# Designing a minibinder against a transcriptional repressor

Our target is a transcriptional repressor from Gammaproteobacteria.

Target sequence: MADLKLTKNQTLVLSVLEESSIPLSAYTILERLGEHGLRAPPQVYRALDKLLDLGLAHKLASMNSFLACQHTQCGSHQVTSFAICDGCEQVSEIINTEFERQLNSIAEDVGLQPTRSTIEIHGLCDQCARPNPAT

Starting binder sequence: DERLRRAFERLFDEAMARIRAAAERLRRTGDERAYRETVFDQGLDLYQRLFRRYGDTPEAERVLDALEAEAQRLLEELRQ

Every structure and outcome here is a computed prediction, and none has been measured in an experiment.

## Helix 1 and the middle of helix 2

We begin with D13E, in the binder's first helix. After this replacement, the binder is predicted to show about the same affinity as the starting design, which remains our baseline. Neither aspartate nor the slightly longer glutamate keeps any lasting contact with the target from here.

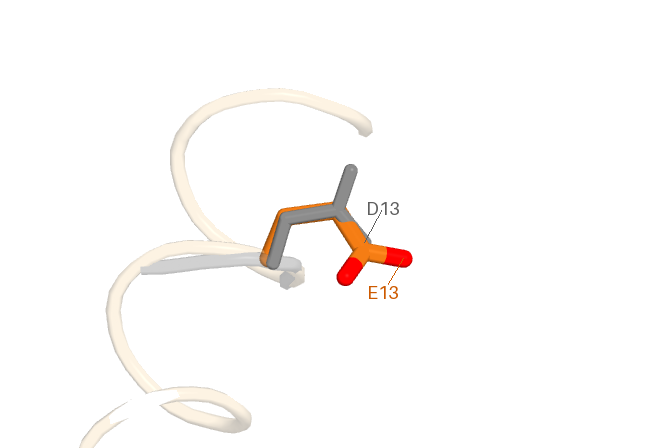
D13E, with the old side chain in gray and the new in orange; target residues, blue in the close-ups, are here too distant to be drawn. Only one of the repeated predictions is pictured each time, with dashes for its possible hydrogen bonds; a bond that most other predictions lack is treated as absent in the text.

Now we move to helix 2 and make L44F. What this variant does to predicted binding is improve it greatly. The binder's Leu44 rests against target Tyr45 and Phe66. Phenylalanine keeps both and also reaches target Leu48, Asp49 and Leu52, while binder Leu64 picks up target Pro42. The likely explanation is that a broad aromatic ring fills this mostly hydrophobic patch more completely than leucine does. L44F joins the baseline.

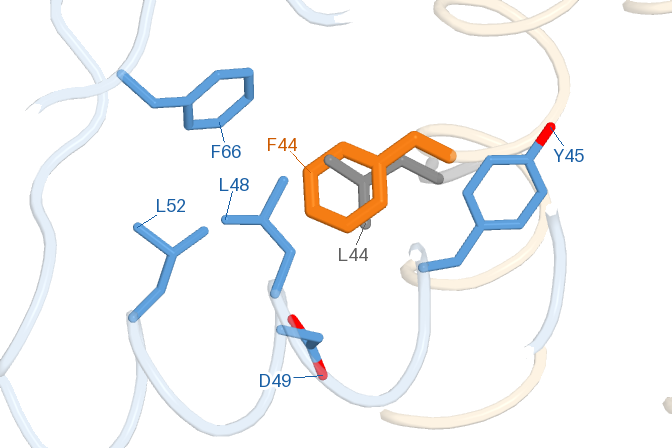
L44F among target Tyr45, Leu48, Asp49, Leu52 and Phe66.

Next we pair F44M with R52K, farther along the same helix. Modelled in complex with the target, this variant seems a weaker binder than the baseline. Methionine still meets target Tyr45, Leu48 and Asp49, but lets go of Leu52 and Phe66. Lysine keeps the arginine's salt bridge to target Asp49 and adds one to Asp53. That makes the lost hydrophobic packing the likelier cause, although we cannot separate the two replacements. We keep neither.

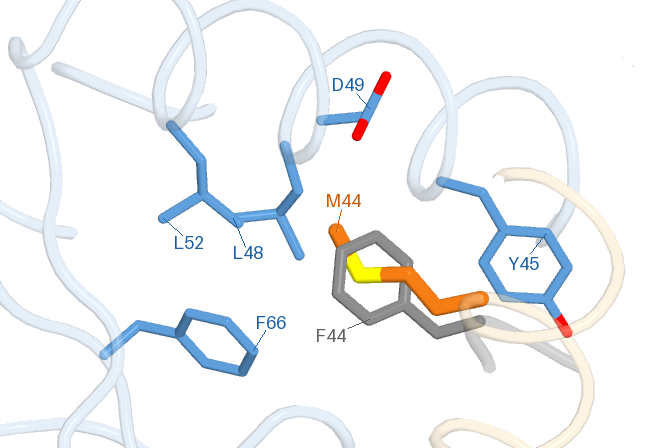
F44M with target Tyr45, Leu48, Asp49, Leu52 and Phe66.

## Helices 2 and 3, from target Tyr27 to Arg46

Take E37D in helix 2 together with A60I in helix 3. After these replacements, the binder shows a predicted gain in affinity over the baseline. Binder Glu37 lies against target Tyr27, whereas the shorter aspartate forms a hydrogen bond to that residue's backbone. Position 60 makes no persistent target contact as either alanine or isoleucine, and binder Glu68 loses its packing against target Tyr45.

It is tempting to credit the hydrogen bond, but isoleucine could be acting within the binder's own fold, so the gain belongs to the pair. Both go into the baseline.

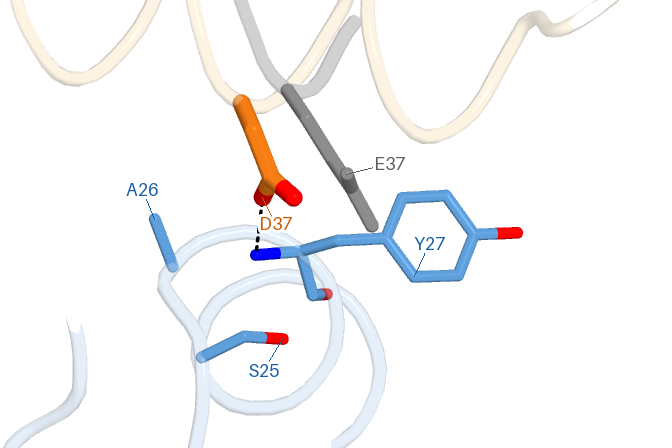
E37D beside target Ser25, Ala26 and Tyr27.

Within helix 3, we now combine L64K and E68R. The computed effect on binding, relative to the baseline, is a severe reduction. Before the change, binder Leu64 sits against target Pro42 and Tyr45, and binder Glu68 touches target Pro41 and hydrogen-bonds to Tyr45. Afterward, the binder cannot be placed reliably on the target, so we have no new contacts to read. A charge on a nonpolar surface and a charge reversal beside it could each do harm. The baseline stands.

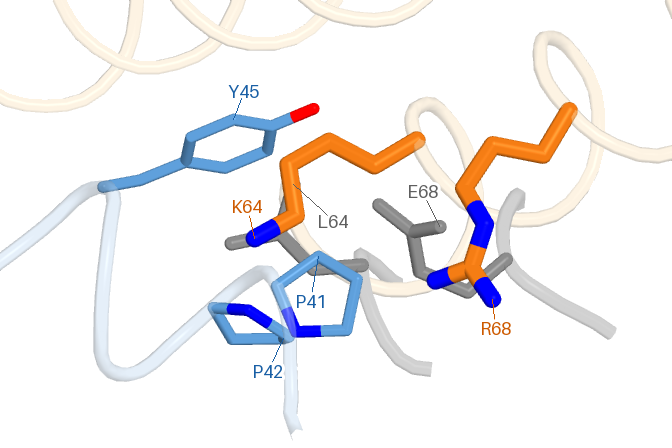
L64K and E68R with target Pro41, Pro42 and Tyr45.

On the same helix, consider E61H. In the modelled complex, this variant appears to bind more weakly than the baseline. Binder Glu61 forms a salt bridge with target Arg46, and histidine only grazes that arginine. We might infer that a mostly uncharged, polar ring gives up the ion pair without fitting the surface in some other way. Glu61 stays.

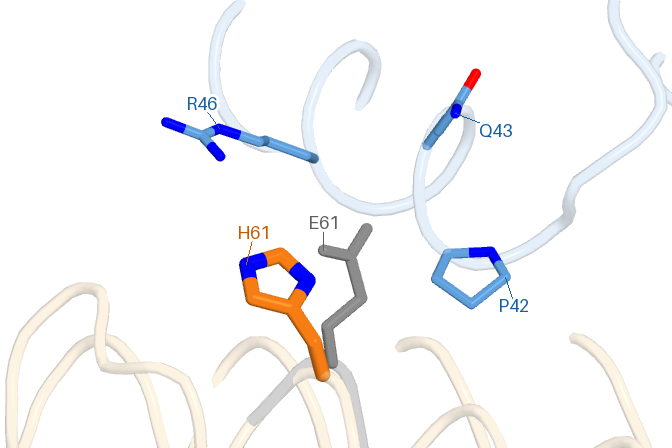
E61H near target Pro42, Gln43 and Arg46.

One turn along, we try L64Y. With this replacement, we expect a large loss in affinity relative to the baseline. Tyrosine meets the same target residues as leucine, Pro42 and Tyr45, but contacts shift elsewhere. Binder Arg33, Asp37 and Asp41 gain polar links to target Glu31, Ser25 and Lys59, respectively. Meanwhile, binder Phe40 leaves target Phe66, binder Asp41 loses its hydrogen bond to target Asn64, and binder Glu68 comes away from target Pro41.

Perhaps the bulkier, more polar side chain changes how the whole binder sits. Notice that new salt bridges do not guarantee a better design. We retain Leu64.

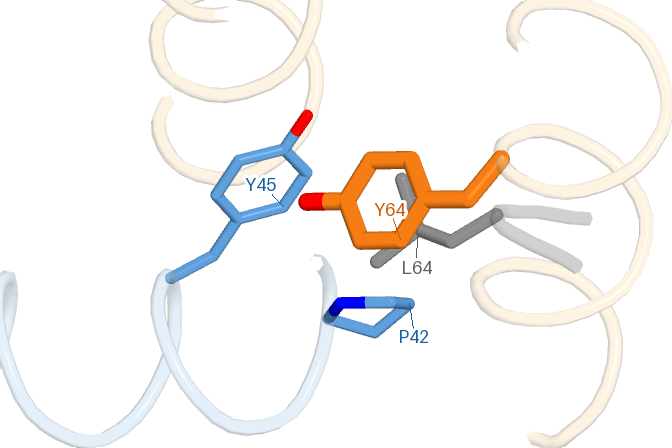
L64Y against target Pro42 and Tyr45.

Back on helix 2, we make Y47T. What this does to predicted binding is reduce it from the baseline level. Binder Tyr47 spans target Tyr45, Arg46 and Asp49, and threonine no longer reaches Asp49. Binder Phe51 and Glu68 gain packing against target Arg46 and Tyr45, respectively, but binder Asp37 loses its hydrogen bond, and binder Phe40 and Leu64 part from target Val44 and Tyr45. A small, branched side chain probably cannot cover the surface that a ring does. Tyr47 remains.

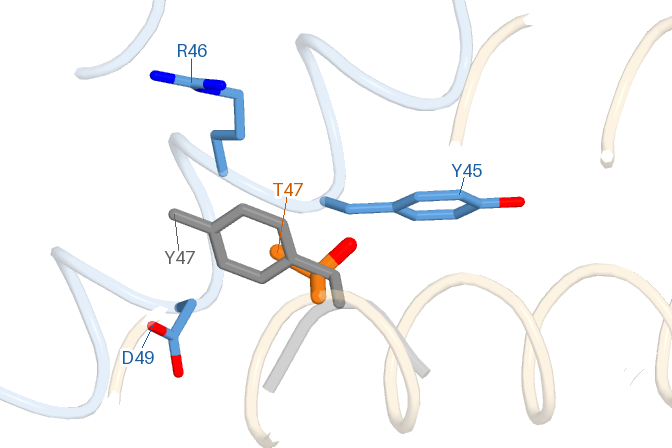
Y47T with target Tyr45, Arg46 and Asp49.

## Around target Tyr27

Earlier in helix 2, R33E reverses a charge. Modelled with the target, this variant seems no different from the baseline as a binder. Arginine and glutamate both lean on target Tyr27, which suggests that this contact uses the side chain's carbon stem and cares little about the charge at its tip. We stay with Arg33.

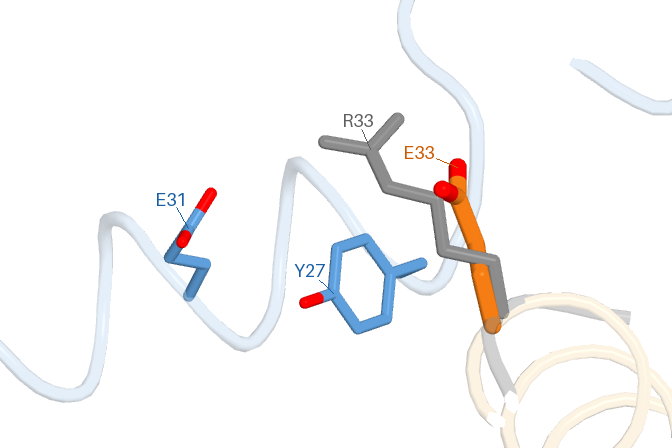
R33E near target Tyr27 and Glu31.

D37N turns a nearby acid into an amide. After this replacement, predicted affinity is on a par with the baseline. Asparagine preserves the hydrogen bond to the backbone of target Tyr27 and adds some packing against that residue. The bond apparently needs no negative charge, and the baseline keeps Asp37.

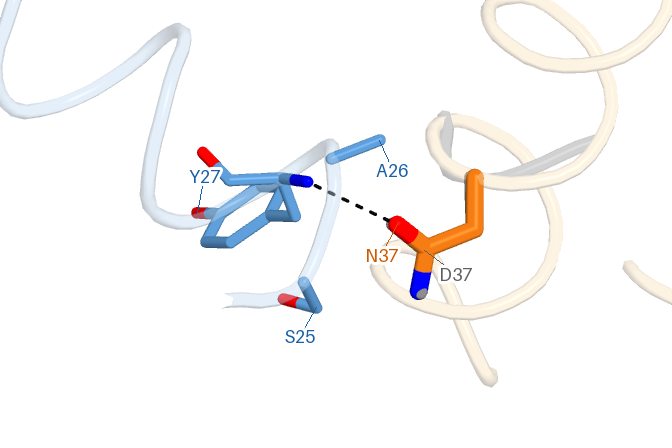
D37N beside target Ser25, Ala26 and Tyr27.

Next door, we try R36L. Its modelled effect on binding is an improvement over the baseline. Both arginine and leucine rest on target Tyr27, but their neighbours rearrange. Binder Arg33 gains a salt bridge to target Glu31, and binder Asp37 moves its hydrogen bond from the backbone of target Tyr27 to Ser25. Binder Phe40 gains target Tyr27 while releasing Val44 and Leu48.

A compact, nonpolar leucine may suit the tyrosine ring better than a flexible, charged arginine, and the surrounding adjustments may contribute too. We carry R36L forward.

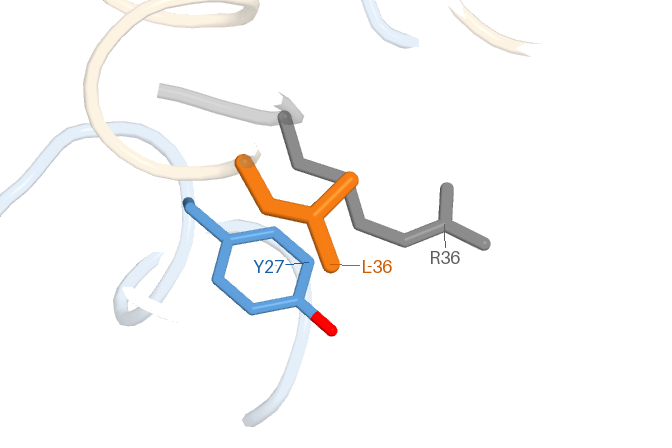
R36L against target Tyr27.

## Facing target Arg46

From this baseline, we revisit helix 3 with E61V. The modelled variant appears to bind about equally well. Here, binder Glu61 touches target Pro42, hydrogen-bonds to Gln43 and pairs with Arg46, while valine retains only the Pro42 contact.

So losing the salt bridge is not always costly, and it may not fully explain the histidine result. Valine might compensate through nonpolar contact with the proline, though the baselines also differ. We leave Glu61 in place.

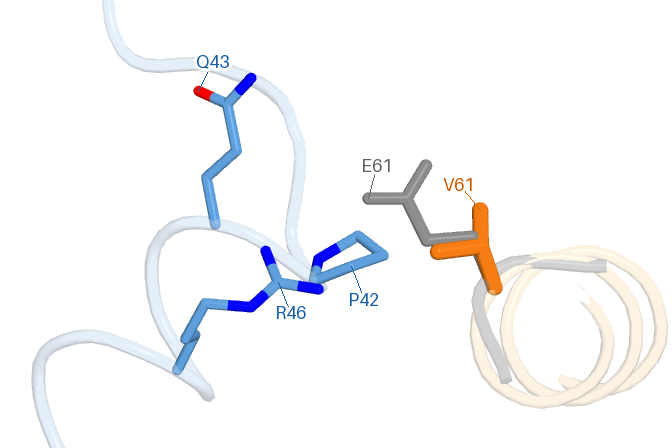
E61V near target Pro42, Gln43 and Arg46.

In the binder loop leading into helix 3, we make D56N. After this replacement, computed affinity is level with the baseline. Binder Asp56 has a salt bridge to target Arg46, and asparagine holds no regular contact with the target. This ion pair seems to add little, as is common where water competes for the charges. The baseline is unchanged.

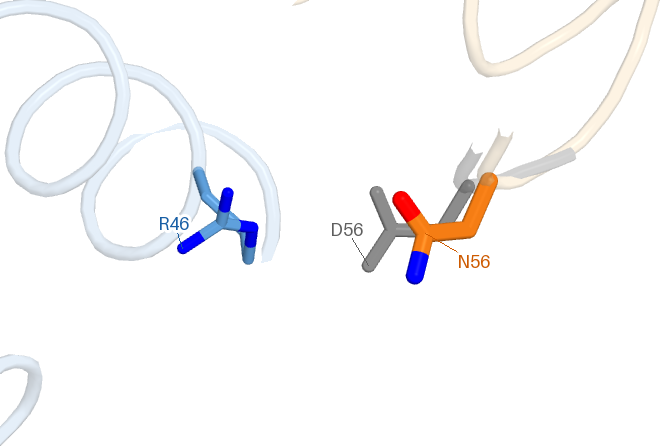
D56N with target Arg46.

## Along the face of helix 2

Now consider R33K. What this variant does to predicted binding, relative to the baseline, is essentially nothing. Binder Arg33 lies on target Tyr27, hydrogen-bonds to Thr28 and forms a salt bridge with Glu31. Lysine keeps just the Tyr27 contact. As with glutamate here, the suggestion is that the chemistry at the tip matters little. Arg33 stays.

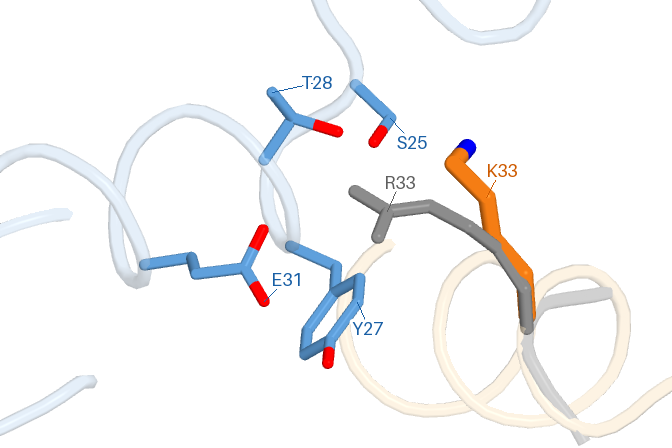
R33K among target Ser25, Tyr27, Thr28 and Glu31.

Toward the other end of the helix, F51Y adds a hydroxyl group. In the modelled complex, this variant looks neither stronger nor weaker than the baseline. Both rings merely brush target Asp49, and the hydroxyl finds no new partner on the target. We keep Phe51.

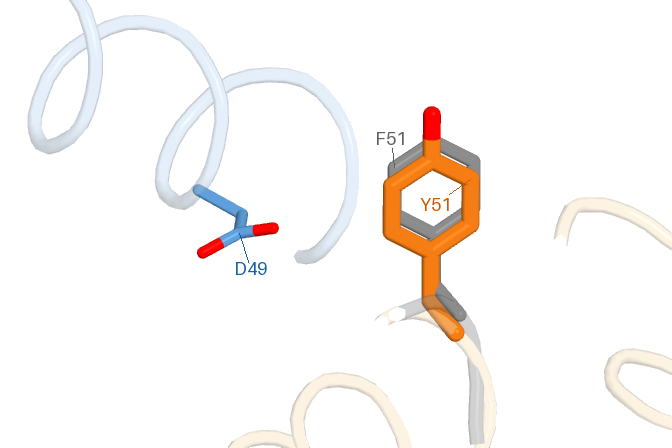
F51Y beside target Asp49.

In the middle of the helix, we try F44H. After this replacement, the binder is predicted to suffer a steep loss in affinity against the baseline. Binder Phe44 contacts target Tyr45, Leu48, Asp49, Leu52 and Phe66, but with histidine no trustworthy bound arrangement emerges. An aromatic ring alone is apparently insufficient, and histidine is probably too small and too polar for this patch. Phe44 remains.

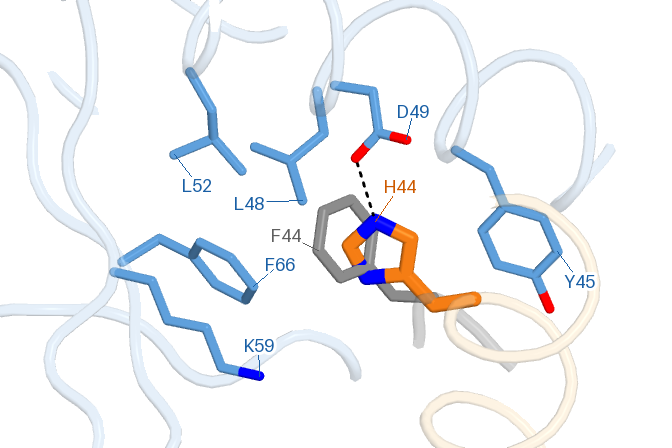
F44H with target Tyr45, Leu48, Asp49, Leu52, Lys59 and Phe66.

D37E restores the starting residue at its position. Its computed effect on binding, compared with the baseline, is negligible. Aspartate's hydrogen bond to target Ser25 gives way to glutamate's packing against target Tyr27. This is another reason for caution in crediting E37D for the earlier gain. It does not establish A60I as the cause either, because R36L has since changed the surroundings. We continue with Asp37.

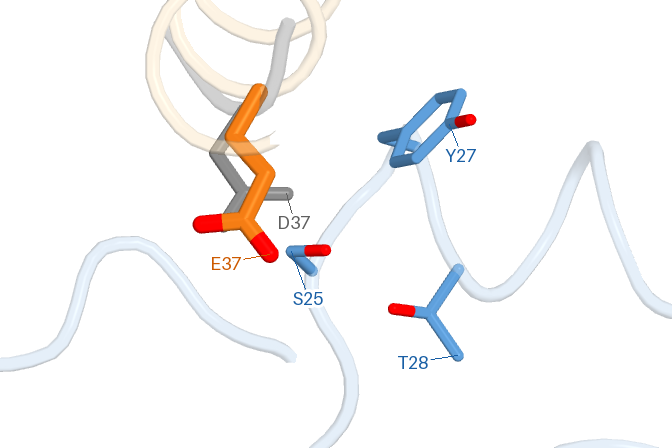
D37E near target Ser25, Tyr27 and Thr28.

With Y47F, we remove a hydroxyl group. Modelled on the target, this variant seems to bind much as the baseline does. Phenylalanine covers target Tyr45, Arg46 and Asp49, just as tyrosine does. Set that beside the threonine result, and we can infer that the ring does the useful work. The baseline retains Tyr47.

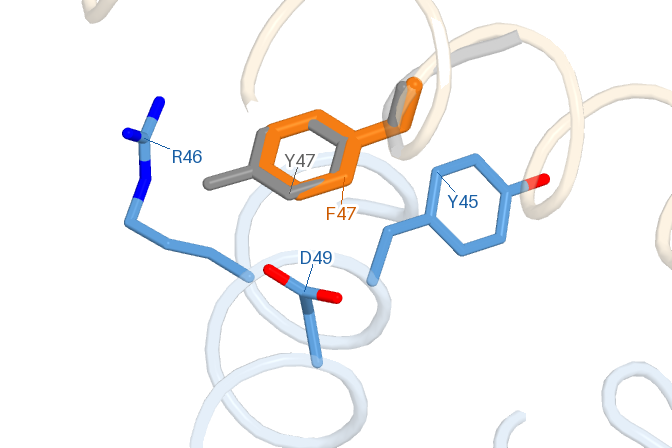
Y47F against target Tyr45, Arg46 and Asp49.

Now we combine F51Y and R52K. After both replacements, the binder is expected to match the baseline in affinity. Position 51 still only skims target Asp49, and at position 52 the salt bridge to that aspartate fades to a glancing touch. The bridge therefore looks dispensable, which fits our suspicion that methionine caused the loss when R52K came with F44M. Neither replacement is adopted.

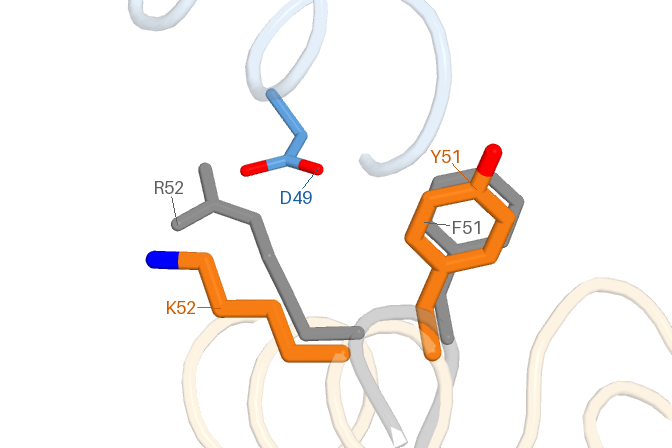
F51Y and R52K beside target Asp49.

## The whole interface

Our best design overall carries R36L, E37D, L44F and A60I. It is predicted to bind far better than the starting design, and its interface is modelled with confidence.

Its sequence is: DERLRRAFERLFDEAMARIRAAAERLRRTGDERAYLDTVFDQGFDLYQRLFRRYGDTPEIERVLDALEAEAQRLLEELRQ

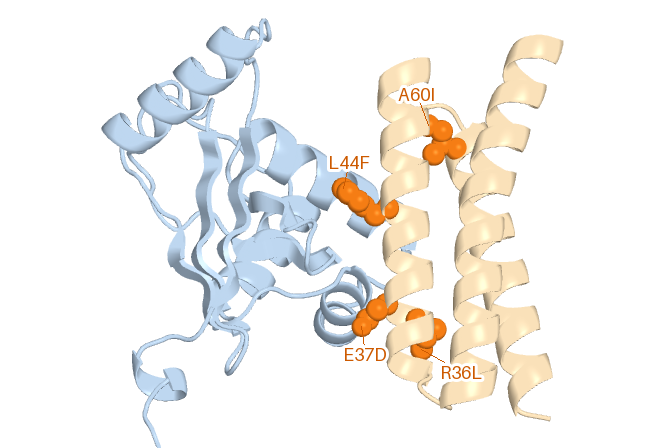
The final complex, with the target in pale blue, the binder in pale orange and the side chains that differ from the start as orange spheres.

So what does this target want from a binder? Above all, the predictions favor well-fitted hydrophobic side chains around target Tyr45. At binder position 44, they favor phenylalanine, which also reaches target Leu48, Leu52 and Phe66. At position 47, they favor an aromatic ring, either tyrosine or phenylalanine, and at position 64, leucine against target Pro42 and Tyr45. Around target Tyr27, they prefer leucine to arginine at binder position 36. Binder Phe40 links these two regions, although no variant tests it.

The predictions are more permissive about polar contacts. Binder positions 33, 37, 52 and 56 each accept alternatives, and position 61 accepts glutamate or valine. Binder Asp37 and Ile60 are favored as a pair, with their separate contributions unresolved. Binder Asp41 and Gln48 make polar contacts with target Lys59 and Asp49, but their importance is untested.

What the predictions advise against is histidine at binder position 44 or 61, threonine at 47, tyrosine at 64, positive charges at 64 and 68 together, and probably methionine at 44. They favor preserving the fit of the nonpolar core over collecting more salt bridges around it.